# Designing a minibinder for a DUF2726 protein

The target is a DUF2726 domain-containing protein from Gammaproteobacteria.

Target sequence: PFFSPAERELLEMLQRTVGEQYLILPKVSVADVVEVTAIPRRAYWYQATNRIAAARFDFVLCDKNDLTPICVVNLDEPETDQDFIDQLCETVGLPQVNLTPAAARSYTDVREAIESALRP

Starting binder: MESLAEKFARVRRAQEEAEESGSKIAFVFDEEIVKMVEDEGELSEEDRELYRRQKKLYNLLNN

The two are predicted to dock like this:
Amino acid sequence: PFFSPAERELLEMLQRTVGEQYLILPKVSVADVVEVTAIPRRAYWYQATNRIAAARFDFVLCDKNDLTPICVVNLDEPETDQDFIDQLCETVGLPQVNLTPAAARSYTDVREAIESALRP
Amino acid sequence: MESLAEKFARVRRAQEEAEESGSKIAFVFDEEIVKMVEDEGELSEEDRELYRRQKKLYNLLNN
């Protein structure tokens, strides 16, 4: 199926917790959200560009008016390259929430995680 | 030869221009800033902030 059970549960929970505030976009490529430009370009840069192009966010929360990305939300699963995504988000200043499937079932856990990620 | 201060100014300008386009979250990277800085305490606050972000990305790309 298009969404795993855990992904479906998280999407439904995001709609309940913040769906009135944000547009929720699933399965968004990291490269569609973040652009890193090297000066000058070097051979190792192509490797980093490929990692960005191969990575995706499970969900992106966007401002409803201008449709810009505000925060990203990922399911924390062991097989993903989450360390790379975490460090990239920190470096570029993109707020990020990582939720276990258990936390994703809790209204309070989801809302608190998002509020904490958006706190200045 | 471009001085360290000129590199900071060029990267800052490029970053501002990329941000004004507004289409994506932009980050302009110049690894030479990381390699040329010997003592971040001697940098202005503005340059130190830029250096720290450059250093984080440099470490990510090389690990």
């Amino acid at each position: 199926p298009f969404f795993s059970p855990a992904e479906r549960e998280l999407l439904e929970m995001l709609q309940r917790t913040v769906g009135e505030q944000y547009l929720i976009l699933p399965k968004v490529s990291v490269a569609d959200v973040v652009e890193v430009t090297a000066i000058p370009r070097r051979a190792y840069w192509y490797q980093a560009t490929n990692r960005i192009a191969a990575a995706r966010f499970d969900f992106v929360l966007c401002d409803k008016n201008d449709l810009t990305p505000i925060c990203v939300v990922n399911l924390d699963e062991p097989e993903t390259d989450q360390d790379f995504i975490d460090q990239l988000c920190e470096t570029v200043g993109l707020p990020q929430v990582n939720l276990t499937p258990a936390a994703a079932r809790s209204y309070t856990d989801v809302r608190e995680a998002i509020e904490s990620a958006l706190r200045p | 030869m471009e001085s360290l201060a000129e590199k900071f100014a060029r990267v800052r300008r490029a970053q501002e221009e990329a941000e004004e386009s507004g289409s994506k979250i932009a980050f302009v990277f110049d690894e030479e800033i990381v390699k040329m800085v010997e003592d971040e305490g001697e940098l202005s606050e503005e340059d130190r902030e830029l250096y720290r972000r450059q250093k984080k990305l440099y470490n990510l790309l090389n690990n």

All structures and binding outcomes here are computed predictions, untested by experiment.

## The binder's strand and its neighbors

Would one expect F27L to bind less well than the starting design? No, comparable binding is predicted. Both residues pair the binder's strand with target E35 and T37 through backbone hydrogen bonds and touch V36 and V92. The smaller leucine loses target T91, at little apparent cost. The start remains the working design.

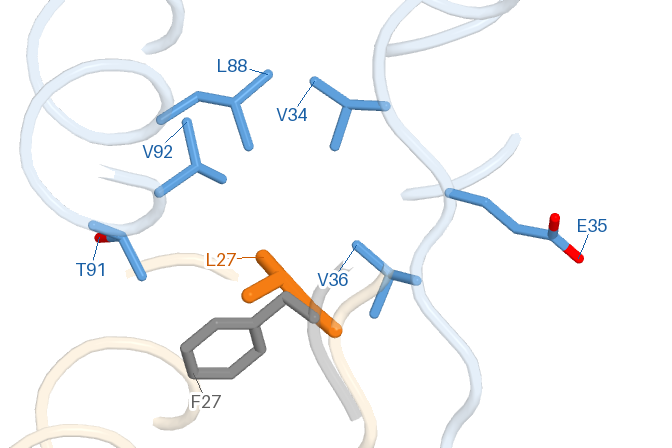
F27L near target V36, T91 and V92, with the old side chain gray, the new one orange and target residues blue. The close-ups each come from a single predicted structure, whose polar contacts are dashed; the description keeps to bonds found in a majority of the models.

True or false: K24Y/L60F/L61S would favor binding. False; binding is predicted to weaken, and the variant cannot be placed reliably. Originally, loop residue K24 hydrogen-bonds to target A31's backbone, while in helix 3, L60 meets target F84, Q87 and L88, and L61 meets Y44, W45 and A48. Serine probably covers that nonpolar surface poorly, but no edit is isolated.

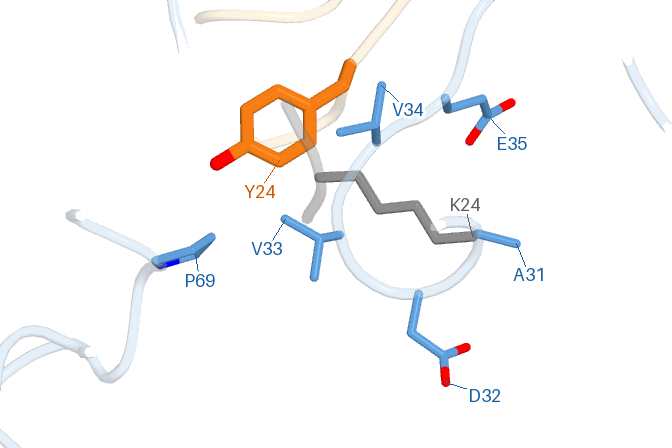
K24Y laid onto the earlier design's pose, near target A31, D32 and V33.

Is A26Y/K56Q/L57S a good idea or a bad one? A bad one: predicted affinity drops sharply, with no trustworthy binding arrangement. Strand residue A26 only grazes target E35, but in helix 3, K56 forms a salt bridge with target E90 and L57 rests against T91. Removing both the charge and the hydrophobic side chain may undermine this helix's hold.

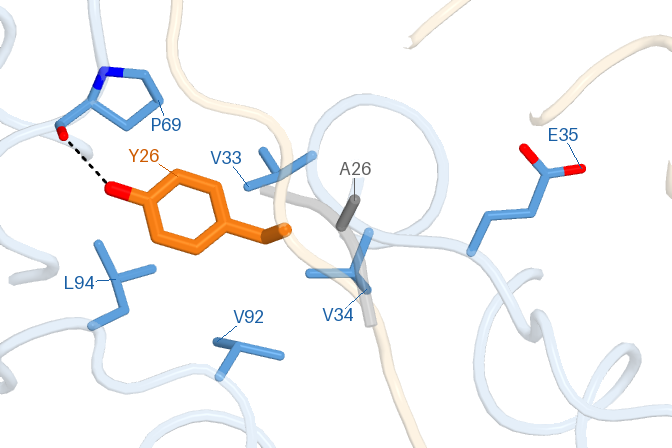
A26Y near target V33, V34 and E35.

## Helix 3 and the strand

Suppose N62F were introduced. What would happen to binding? It is predicted to improve. Near the end of helix 3, asparagine has no lasting target contact, whereas phenylalanine lies against target Y44, W45 and A48, probably burying aromatic surface. Binder L61 also gains target I52, and R10 reaches I39. This becomes the working design.

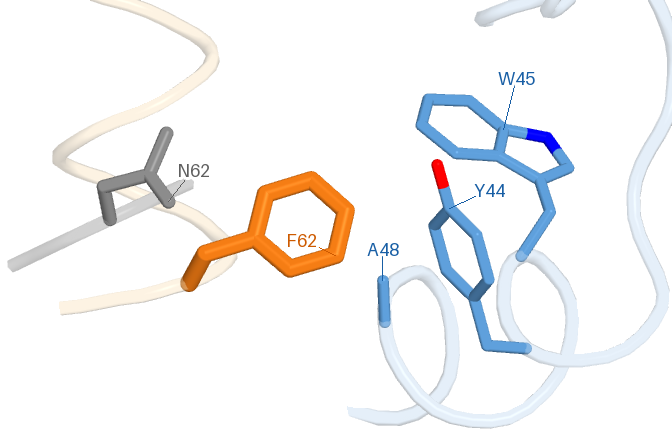
N62F beside target Y44, W45 and A48.

Would one anticipate weaker binding from L50F? Yes, weaker binding is predicted. Neither side chain at this helix 3 position steadily touches the target. Binder R10 loses target I39, but the contacts offer no direct explanation.

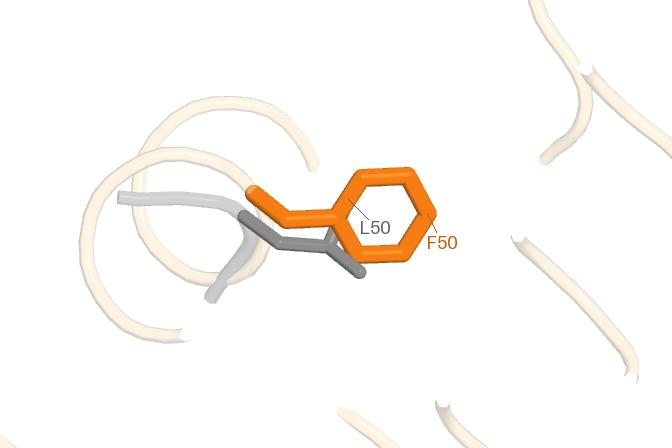
L50F, with no target residue close enough to draw.

True or false: R53L/L60D/F62I would favor binding. False; the prediction is much worse, and the binder's placement is uncertain. These helix 3 edits remove R53's ability to hydrogen-bond to target T91's backbone, put a charge where L60 meets F84 and L88, and take away the ring facing Y44 and W45. Any could contribute.

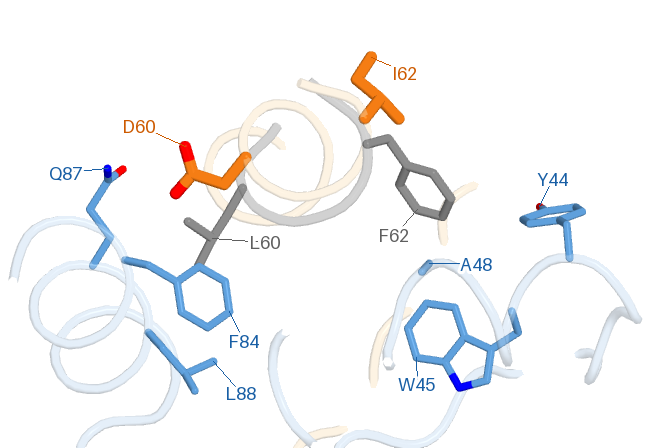
L60D/F62I laid onto the earlier design's pose, near target Y44, W45, F84 and L88.

What about I25V/F29I/L60Q: good idea or bad? Bad, as modelled binding drops. On the strand, V25 loses target L94, while in the following loop I29 adds V36; both retain their backbone hydrogen bonds. Polar Q60 keeps target Q87 but loses F84 and L88, a plausible cost, though the edits are not separated.

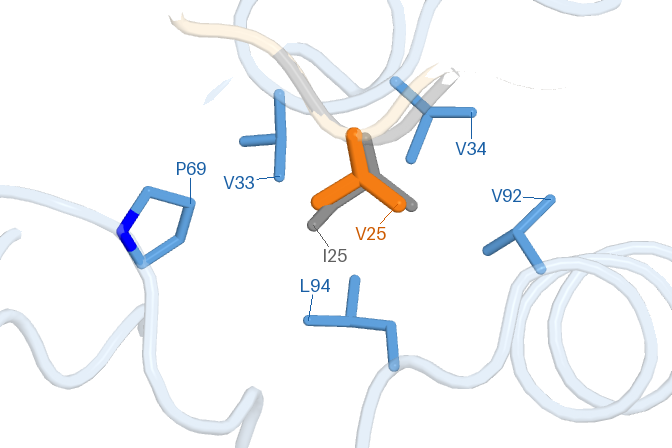
I25V near target V34, V92 and L94.

Suppose the binder carried L60T/F62Y. How would it fare? Binding would probably weaken. T60 keeps leucine's target partners, though with less nonpolar surface to offer. Y62 still touches target Y44 but loses W45 and A48. Either edit could loosen the end of helix 3.

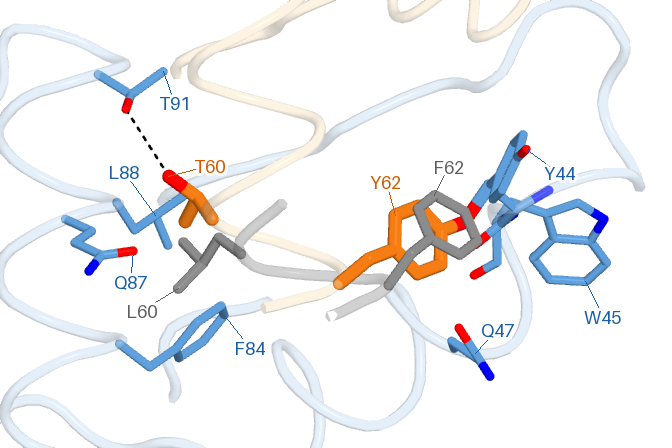
L60T/F62Y near target Y44, W45, F84 and L88.

Would one expect F27L/L61M to bind less well than the working design? Yes, a decline is predicted. L27 again loses target T91, and binder I25 loses V34. M61 keeps target W45, I52 and F84 and adds A48, so an extra contact does not guarantee a better design. Neither edit is tested alone on this background.

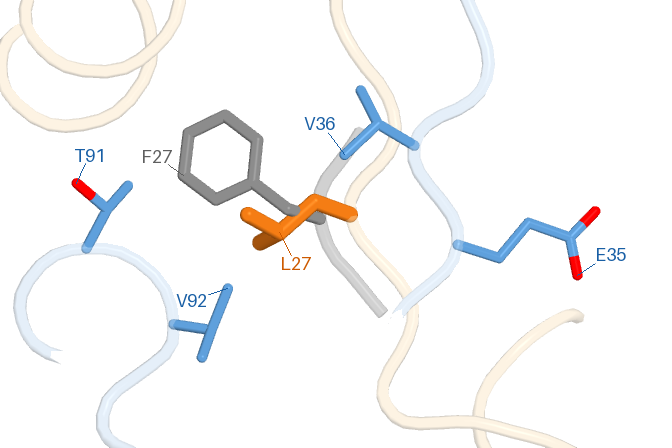
F27L near target V36, T91 and V92.

True or false: E45P would favor binding. False; predicted binding is essentially unchanged. Neither residue at this helix 3 position engages the target steadily. Proline is often tolerated early in a helix, which may apply here. The edit is not kept.

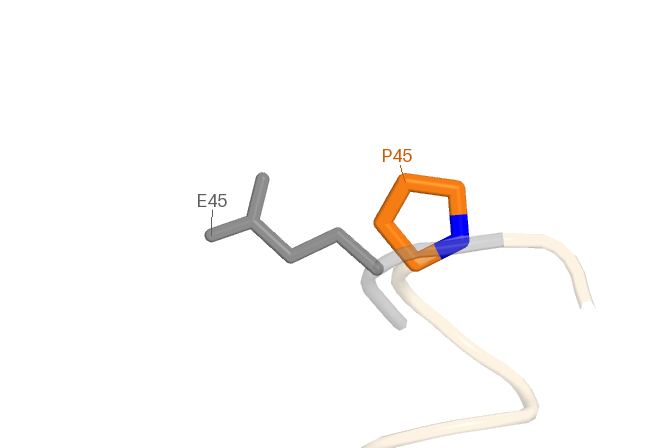
E45P, with no target residue near enough to show.

Is I25V/L57M a good or bad idea for binding? A good one: predicted affinity rises. V25 gives up target L94 but preserves the strand pairing and its contacts with V34 and V92. In helix 3, M57 keeps target T91 and extends to V36. Methionine's longer, flexible chain may fill this space better, although the gain belongs to the pair. Both edits join the working design.

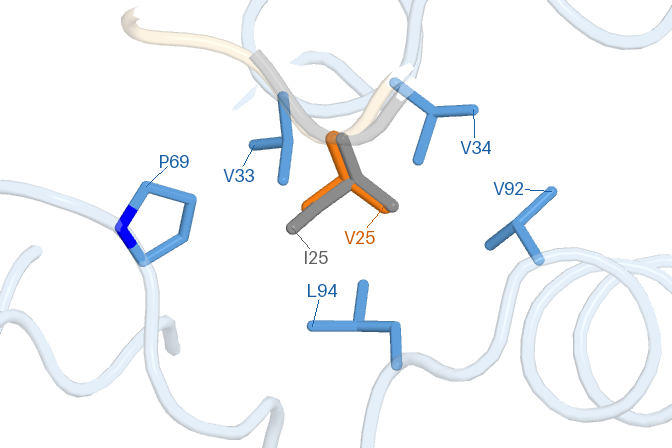
I25V beside target V34, V92 and L94.

## Helix 2 and the loops

Suppose A26V/K35E/E42D were introduced. What would binding do? It is predicted to strengthen. Binder K35, in helix 2, has no steady partner, whereas glutamate forms a salt bridge with target R41 and a hydrogen bond with Y44. Charge complementarity is a likely but unisolated cause. V26 only brushes the target, and loop residue D42 makes no stable contact. Binder F29 also gains target V36 and I39. All three edits carry forward.

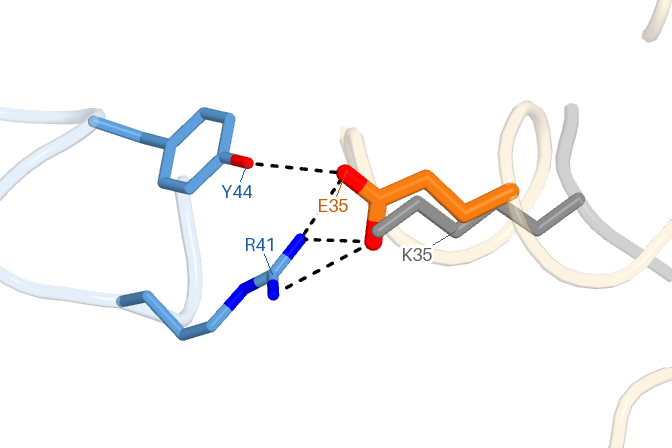
Binder K35E beside target R41 and Y44.

Would one anticipate poorer binding with D30E/F62M? Yes, that is the prediction. In the loop before helix 2, D30 rests against target P40, while E30 merely skims I39. F62 now meets target Y44 and Q47, but methionine retains only Y44. Binder F29 also loses target V36 and I39, so the cost may be spread across both regions.

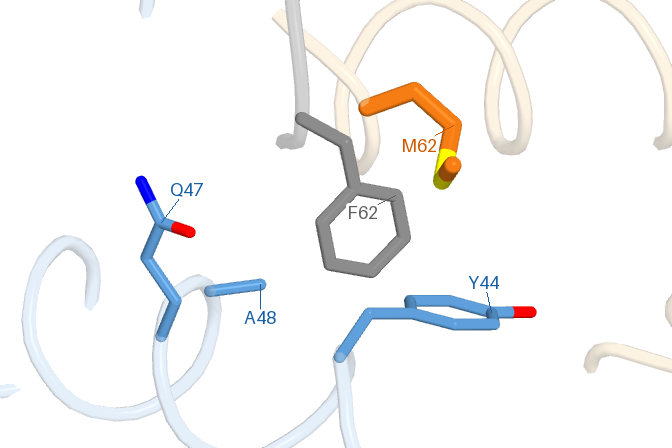
F62M near target Y44, Q47 and A48.

True or false: F8M/F29L/E31P would favor binding. False; modelled binding weakens. Position 8, in helix 1, has no regular target contact either way. L29 keeps its backbone bonds but loses side-chain contact with target I39. In helix 2, P31 still touches target P40 and Y44 but cannot reproduce glutamate's salt bridge and hydrogen bond to R41. Both losses could matter.

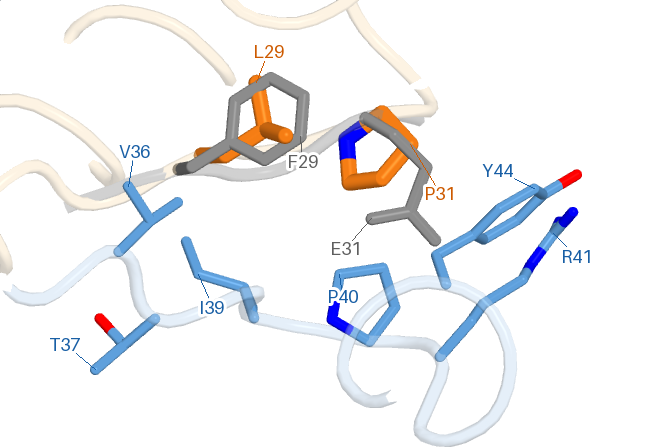
F29L/E31P near target V36, I39, P40, R41 and Y44.

And G22S/E35P/M57L: good idea or bad? Bad, with a large predicted drop. Loop position 22 is marginal to the interface before and after. P35 loses the bonds to target R41 and Y44 and may distort helix 2. L57 only grazes target V36, L88 and T91, where methionine fits closely. The result is consistent with binder E35 and M57 both helping.

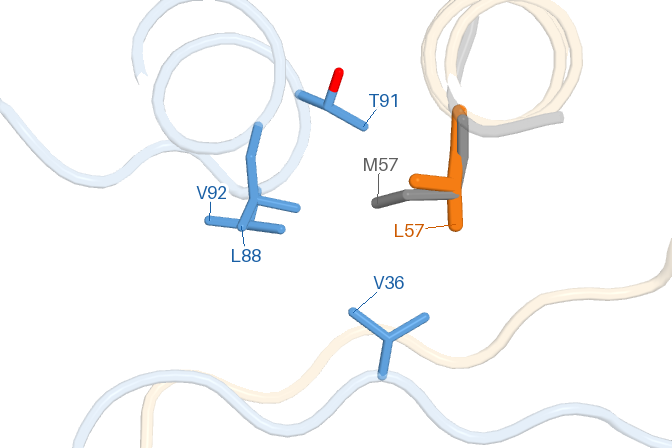
M57L near target V36, L88 and T91.

## The strand's side chains

Suppose K7F/V25S were introduced. What would follow? Predicted binding falls steeply, and no dependable complex emerges. K7, in helix 1, has only glancing contact with target P40, while V25 pairs with the backbone of V33 and E35 and nestles against V34 and V92. Serine is polar and less suited to strands, making it the likelier cause, though K7F may contribute.

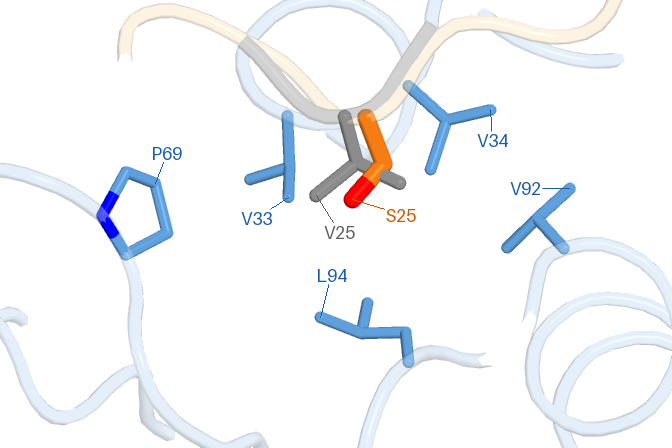
V25S near target V33, V34 and V92.

Would one expect F27L to bind less well than the current working design? Yes, weaker binding is predicted. Leucine keeps the strand pairing and trades target T91 for V36. Meanwhile, binder F29 and M57 lose target V36, and R53 loses its hydrogen bond to T91. An edit that is neutral at the start now costs something, perhaps because its neighbors have come to depend on the ring.

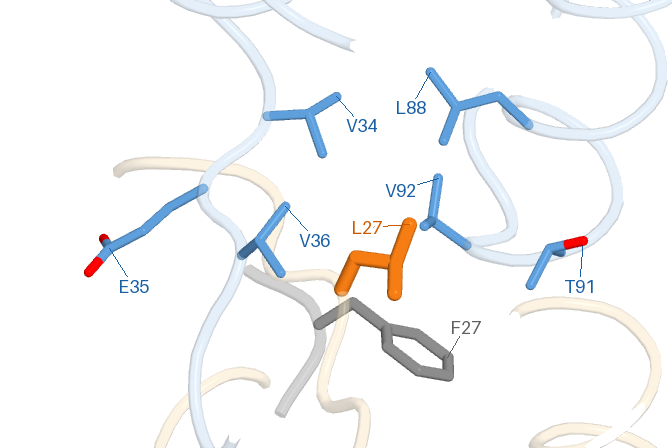
F27L beside target V36, L88, T91 and V92.

## What this target wants

The best design carries I25V/A26V/K35E/E42D/L57M/N62F. It is predicted to bind far better than the start, with a confidently modelled interface.

Final binder: MESLAEKFARVRRAQEEAEESGSKVVFVFDEEIVEMVEDEGDLSEEDRELYRRQKKMYNLLFN

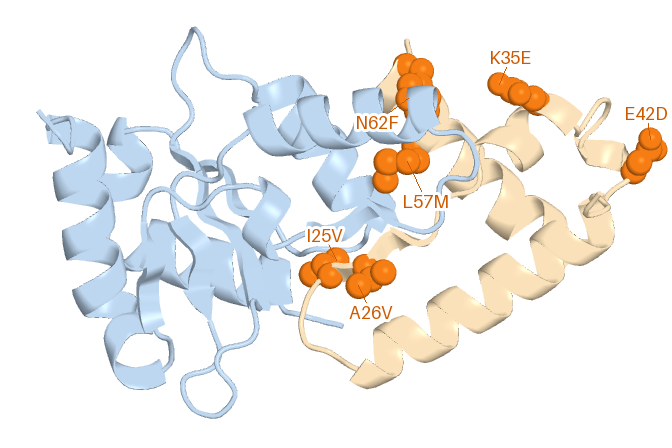
The final complex, with the target pale blue, the binder pale orange and side chains that differ from the start as orange spheres.

The predictions favor a binder whose residues 25, 27 and 29 pair with the target's backbone from V33 to I39. They support a branched hydrophobic residue at 25 and phenylalanine at 27 and 29, covering target V34, V36, I39, T91 and V92.

In binder helix 3, they favor methionine at 57, leucines at 60 and 61 against the target's nonpolar surface around I52, F84 and L88, and phenylalanine at 62 against Y44. Binder R53 adds a hydrogen bond to target T91. In helix 2, glutamates at 31, 32 and 35 complement target R41.

The predictions argue against polar replacements at binder 25, 57, 60 and 61, proline at 31 or 35, and shrinking F27 once its neighbors are fitted. Most of these warnings come from combined edits, so the overall pattern is firmer than the case against any single substitution.